Designing a minibinder against a YraN family protein

The target is a YraN family protein from Frisingicoccus sp., possibly a single domain of it.

Target sequence: MNTRKVGKIYEDAAEDYLNSKGYQTLEKNYHCRYGEIDLIVRSEEGVVVFVEVKGRSKTNWGEPAEAVTPLKQKKILRTAQDYIYKSRLNTETEYRFDVITFDRGRMEHIENAFC

Starting binder, 74 residues: DEDKPEKIFRRMYKKLLKAVEEIKDEDEDDEDDIEDAFEAVEPVMKLIADDVKNKKVQKLIQQMMILKKIALAQ

The two are predicted to dock like this:
Amino acid sequence: MNTRKVGKIYEDAAEDYLNSKGYQTLEKNYHCRYGEIDLIVRSEEGVVVFVEVKGRSKTNWGEPAEAVTPLKQKKILRTAQDYIYKSRLNTETEYRFDVITFDRGRMEHIENAFC
Amino acid sequence: DEDKPEKIFRRMYKKLLKAVEEIKDEDEDDEDDIEDAFEAVEPVMKLIADDVKNKKVQKLIQQMMILKKIALAQ
């Protein structure tokens, strides 16, 4: 299975986890000219959450788990702004940026990972 | 409550079976790709199972672990 197919497996597992916690999937692999977002979900409280999913990397030997770089954060932010605009969500909607990581047999959901 | 995690587990298990079958059909890199599939799914199933003390969920975890051993056998 190539790298794209493996990334989909991680994203699907993250989605299933979030669904189990009461989140509703709004979009998968949202793409625009600024970048892409792995998952867009809504919490039970109505918060719209933009999620980056980080699976295990071939280049992570002896290295700490990678954080989302400032460049990647900026691309995600711009892509989220595009989604918010096109979806015509009302101005009272709360937004959040989360990261889900898979590392050495563990999954971690990091709420409010960046802004 | 209890039924929702079981439905999610069954969906996850079906997706995992399909992924393993597709990986084996494609051949050569199958052990690494099979390991990656389990690395994604196994921790999620275990986390959900920890929240729900349900015998059916525990049975599905056991079935997943057996699938892993079979899929990674030479």

The target's site combines nonpolar and aromatic residues (Ile9, Tyr10, Ala13, Tyr17, Phe102, Met107) with charged ones (Lys5, Asp16, Lys21, Arg56). Two binder helices and their connecting loop face it. All structures and outcomes here are computed, and none has been checked by experiment. Each round modifies the running best, initially the starting binder.

1. What follows from changing glutamate 39 to aspartate, proline 43 to valine and aspartate 51 to glutamate? The originals respectively hydrogen-bond to target Gly105, touch target Phe102, Gly105 and Arg106, and pair with target Lys21. Prediction: The variant outperforms in silico and becomes the running best. Asp39 touches target Gly105, Val43 trades target Arg106 for Met107, and Glu51 keeps the salt bridge. Valine may suit the helix better than proline, though no substitution is isolated.

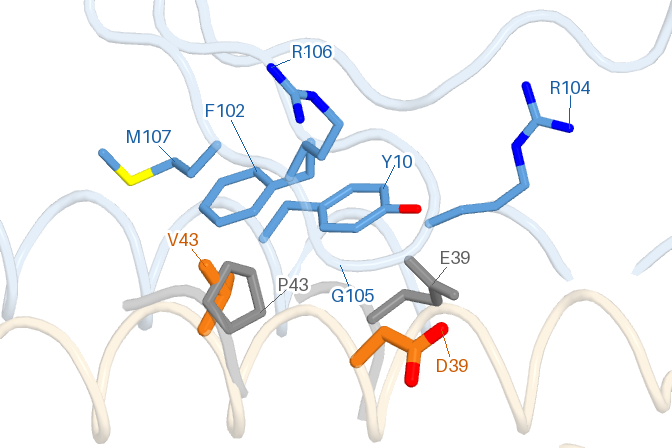
Proline 43 to valine and glutamate 39 to aspartate appear near target Phe102 and Gly105, with old side chains gray, new ones orange and target residues blue. In every panel, a dashed line is a polar contact in that particular model; the text goes by what most predictions agree on, which may be fewer bonds.

2. What about aspartate 29 to leucine with alanine 40 to glutamine? Binder Asp29 grazes target Met1, while Ala40 rests on target Tyr10 and Phe102. Prediction: The pair is expected to hurt badly. No reliable binding arrangement emerges, perhaps because glutamine crowds the aromatic rings.

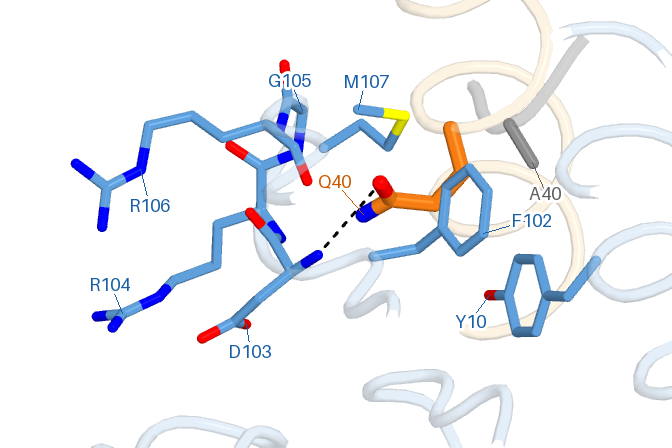
Alanine 40 to glutamine is shown beside target Tyr10 and Phe102.

3. How do aspartate 27 to glutamine and alanine 40 to phenylalanine fare? Binder Asp27, in the loop, lacks steady contacts; Ala40 meets target Tyr10 and Phe102. Prediction: This is a far poorer predicted binder. Its placement is uncertain, again suggesting little room at position 40, although neither round changes it alone.

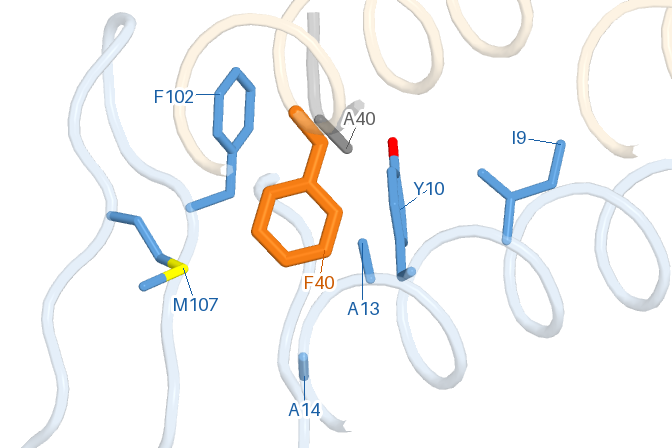
Alanine 40 to phenylalanine is shown with target Tyr10, Ala13 and Phe102.

4. Does methionine 12 to isoleucine help or hurt? In the binder's first helix, Met12 lies against target Ala13 and Asp16. Prediction: It is predicted to be very harmful. Ile12 retains only the Asp16 contact. A side chain branched near the backbone probably fits less well than flexible methionine.

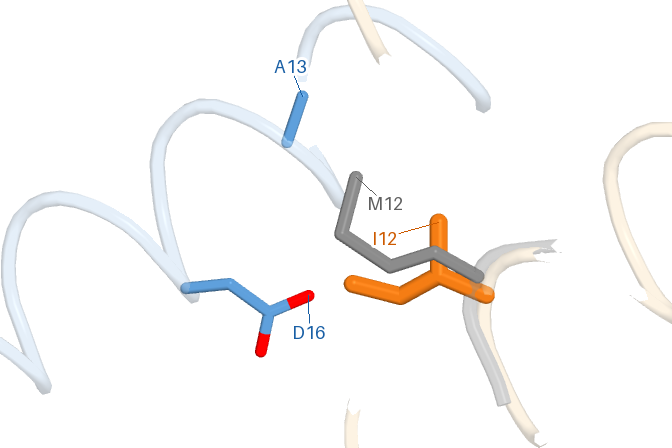
Methionine 12 to isoleucine appears beside target Ala13 and Asp16.

5. What happens with methionine 12 to arginine and isoleucine 48 to asparagine? Both originals touch target Asp16, with Met12 also reaching target Ala13, and Ile48 target Ser20. Prediction: The design greatly underperforms in silico. It finds no dependable position, possibly because two nonpolar contacts turn polar.

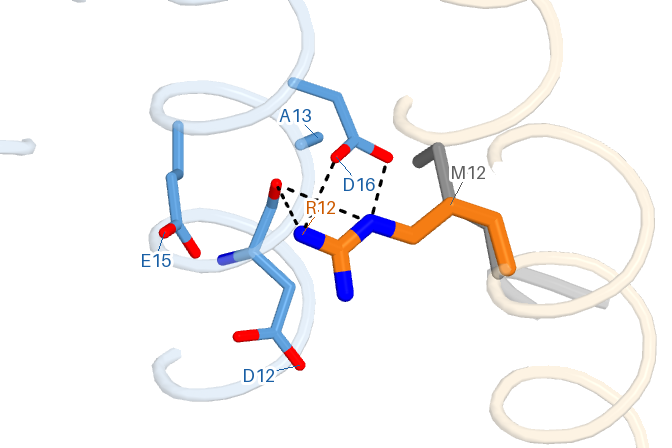
Methionine 12 to arginine is drawn with target Asp12, Ala13 and Asp16.

6. What of arginine 11 to lysine with valine 44 to tyrosine? Binder Arg11 pairs with target Asp16, and Val44 nestles among target Ala13, Tyr17 and Phe102. Prediction: These are expected to hurt severely. No convincing complex forms in the model. Since lysine preserves the charge, tyrosine's bulk is the likelier cause.

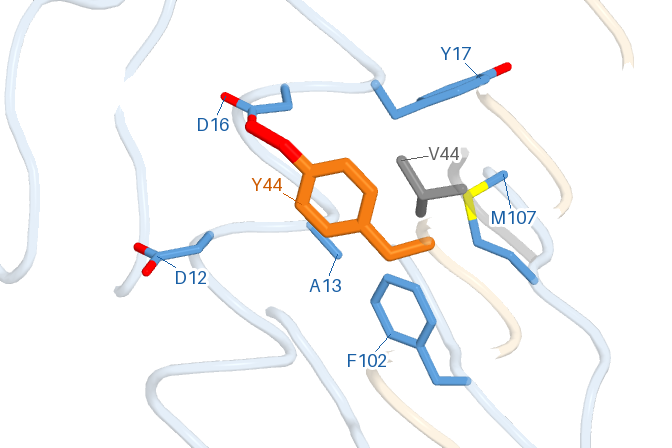
Valine 44 to tyrosine appears among target Ala13, Tyr17 and Phe102.

7. How do aspartate 36 to glutamate and aspartate 39 to asparagine compare? Binder Asp36 forms a salt bridge with target Arg56; Asp39 touches target Gly105. Prediction: The variant underperforms in silico. Asn39 keeps its contact, but Glu36 hydrogen-bonds to target Tyr10 instead. Binder Asp32 also loses target Arg56, so reduced charge pairing may be responsible.

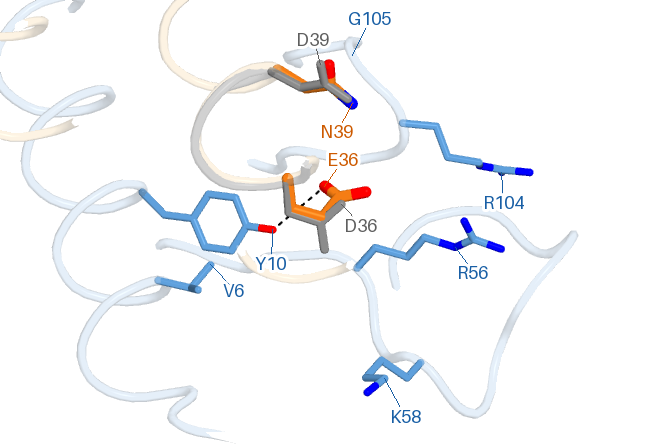
Aspartate 36 to glutamate and aspartate 39 to asparagine appear with target Tyr10, Arg56 and Gly105.

8. What comes of methionine 12 to glycine and alanine 37 to valine? Binder Met12 contacts target Ala13 and Asp16, and Ala37 sits against target Ile9. Prediction: A much poorer predicted binder results, with no clear placement. Glycine may remove packing and loosen the helix, while valine may crowd the interface.

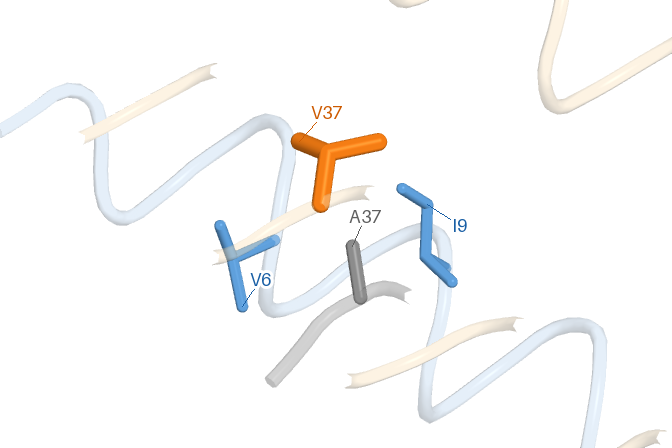
Alanine 37 to valine is shown beside target Val6 and Ile9.

9. What do phenylalanine 9 to leucine and aspartate 33 to glutamine do? Binder Phe9 has no steady target partner; Asp33 touches target Val6 and pairs with target Lys58. Prediction: They are predicted to be helpful and are carried forward. Leu9 stays out of contact, and Gln33 only brushes target Thr3, Val6 and Tyr10. The gain may be indirect, as binder Lys4 and Ile8 now reach target Asn19.

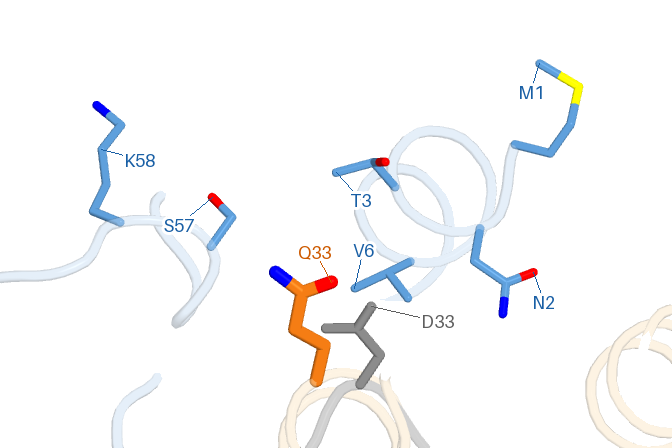
Aspartate 33 to glutamine appears with target Thr3, Val6 and Lys58.

10. How about methionine 12 to lysine with alanine 37 to methionine? Binder Met12 touches target Asp16; Ala37 meets target Ile9 and Tyr10, its backbone hydrogen-bonding to the latter. Prediction: The pair underperforms heavily in silico. The complex is uncertain, consistent with tight space at position 37, a preference for Met12, or both.

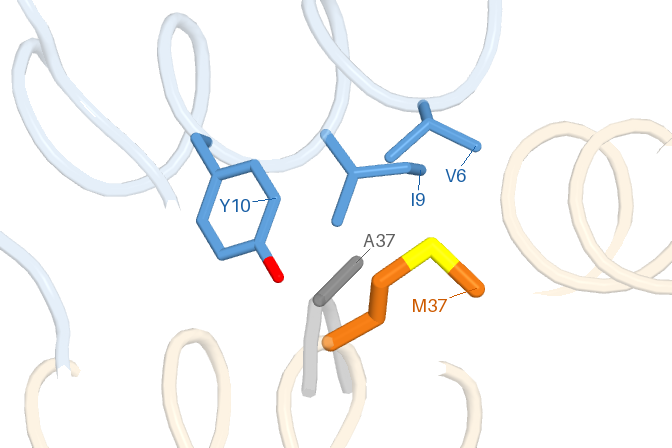
Alanine 37 to methionine is drawn beside target Ile9 and Tyr10.

11. What follows lysine 4 to leucine, lysine 15 to histidine and glutamate 51 to tryptophan? The originals respectively bond to target Asn19's backbone and form salt bridges with target Asp16 and Lys21. Prediction: Together they are expected to hurt greatly. The binder cannot be placed reliably, plausibly because several polar links disappear at once.

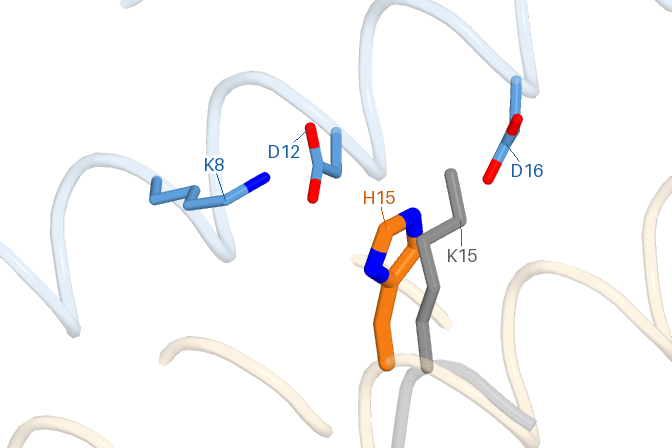
Lysine 15 to histidine is overlaid on the earlier design's pose, near target Asp12 and Asp16.

12. What about methionine 12 to arginine, aspartate 32 to leucine and aspartate 36 to alanine? Binder Met12 contacts target Asp16, Asp32 now lacks a steady partner, and Asp36 pairs with target Arg56. Prediction: The combination is predicted to be very harmful. No trustworthy arrangement appears; losing methionine or the salt bridge could explain it.

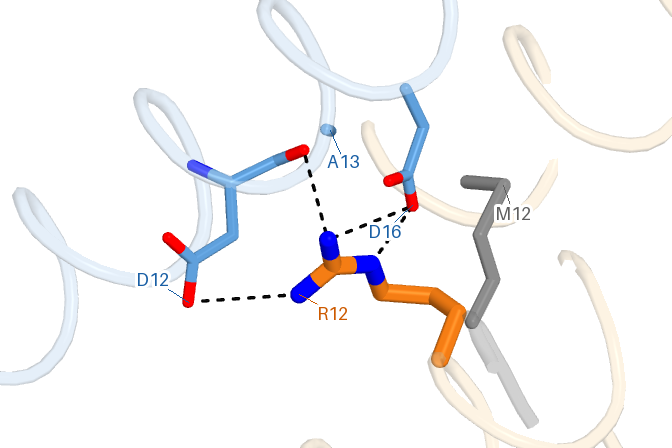
Methionine 12 to arginine appears near target Asp12, Ala13 and Asp16.

13. Do tyrosine 13 to methionine and alanine 19 to serine help or hurt? Binder Tyr13 makes no lasting target contact, while Ala19 rests on target Ile9. Prediction: This is a poorer predicted binder. Ser19 keeps that contact, but binder Lys4 and Ile8 lose target Asn19. A hydroxyl may suit its nonpolar neighbor poorly, or Met13 may alter the binder's own packing.

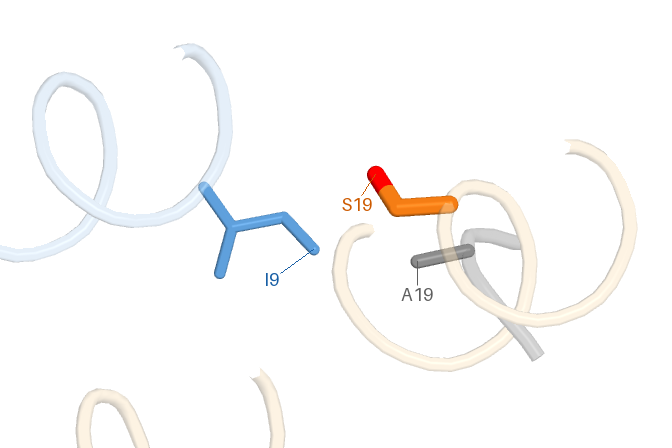
Alanine 19 to serine is shown beside target Ile9.

14. What does glutamate 31 to lysine do? Glu31, in the binder's second helix, has no steady target contact. Prediction: It is expected to help and joins the running best. Lys31 has no partner either, and binder Lys4 loses its hydrogen bond, so the contacts do not explain the gain.

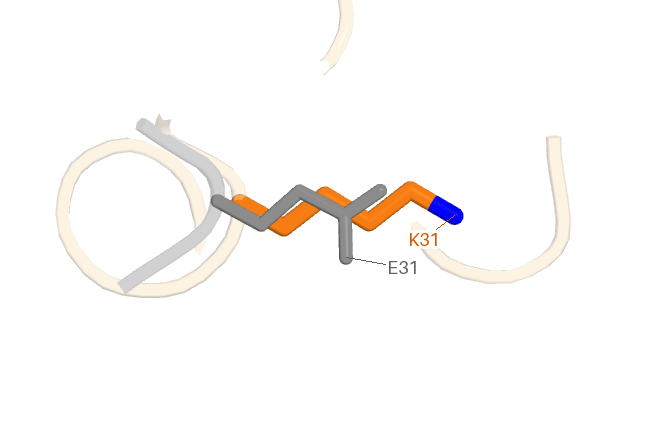
Glutamate 31 to lysine is shown with no target residue near enough to draw.

15. How do isoleucine 8 to arginine and lysine 15 to arginine fare? Binder Ile8 lies across target Asp16, Asn19 and Ser20; Lys15 touches target Asp12 and pairs with Asp16. Prediction: The variant underperforms sharply in silico. Both arginines pair with target Asp16, but the binder shifts and its Arg11 loses target Asp16 and Asn19. The positive charges may be competing for one carboxylate.

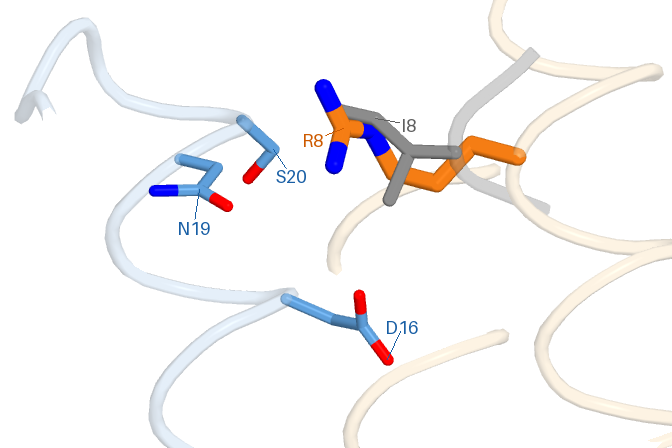
Isoleucine 8 to arginine appears with target Asp16, Asn19 and Ser20.

16. What of arginine 11 to glutamate with leucine 47 to valine? Binder Arg11 bonds to target Asp16 and Asn19, and Leu47 leans on target Met107. Prediction: The pair is predicted to be harmful. Glu11 loses both partners, and Val47 touches target Tyr17 instead. Charge repulsion and shorter reach may both contribute.

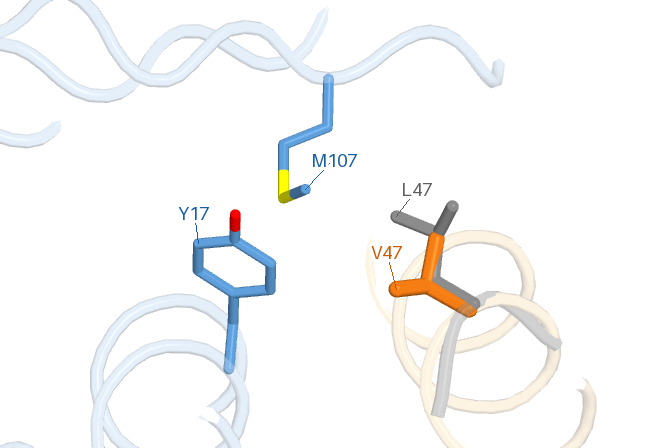
Leucine 47 to valine is drawn with target Tyr17 and Met107.

17. What happens with proline 5 to histidine and aspartate 29 to leucine? Neither original steadily contacts the target. Prediction: This better predicted binder becomes the running best. His5 meets target Ser20, Leu29 grazes target Met1, and binder Lys4 regains target Asn19, any of which may help. Leu29's presence here points toward Gln40 as the problem in round 2.

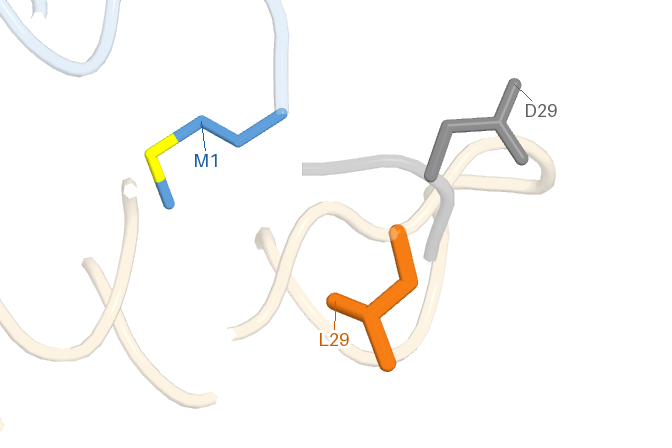
Aspartate 29 to leucine appears beside target Met1.

18. What comes of methionine 12 to phenylalanine, glutamate 28 to valine and leucine 47 to arginine? The originals respectively touch target Asp16, share a backbone hydrogen bond with target Met1, and contact target Met107. Prediction: They are expected to hurt greatly. Phe12 spans target Asp12, Ala13 and Asp16, and Arg47 bonds to target Met107's backbone, but Val28 loses the loop's hydrogen bond. That loss or phenylalanine's bulk may outweigh the added contacts.

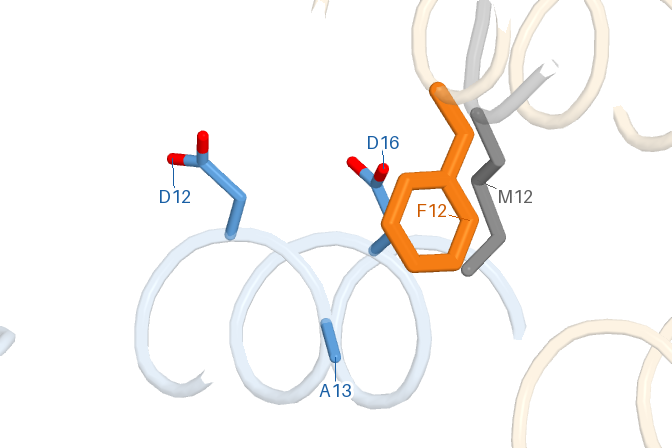
Methionine 12 to phenylalanine is shown with target Asp12, Ala13 and Asp16.

The overall best comes from round 17 and retains the substitutions of rounds 1, 9 and 14. It is a far better predicted binder than the start, with a confidently modelled interface.

Final sequence: DEDKHEKILRRMYKKLLKAVEEIKDEDELDKDQIEDAFDAVEVVMKLIADEVKNKKVQKLIQQMMILKKIALAQ

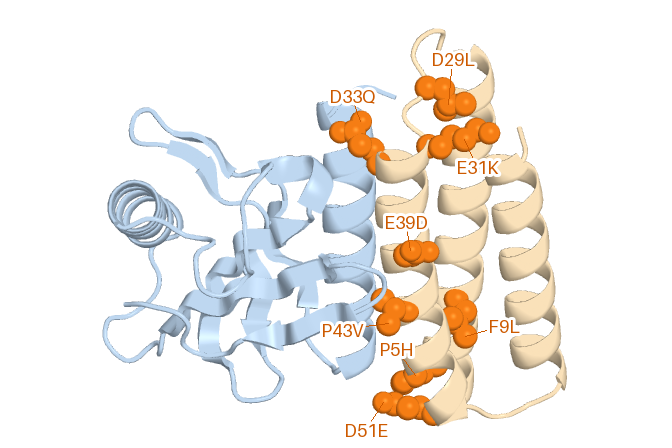
The final complex shows the target in pale blue and the binder in pale orange, with side chains that differ from the start as orange spheres.

Against this target, the predictions favor a compact nonpolar face on the binder: small Ala37 and Ala40 against target Ile9, Tyr10 and Phe102, with Val43, Val44 and Leu47 covering target Phe102, Tyr17 and Met107. On the binder's first helix, they favor nonpolar Ile8 and Ala19 and flexible Met12. Complementary charges surround this core, with binder Arg11 and Lys15 facing target Asp16, binder Asp36 facing target Arg56, and binder Glu51 facing target Lys21.

They disfavor replacing binder Met12, enlarging positions 37, 40 or 44, breaking the salt bridges at 11 and 36, and crowding arginines around target Asp16. Among these cautions, only methionine 12 to isoleucine is tried alone; the rest are inferred from combined substitutions.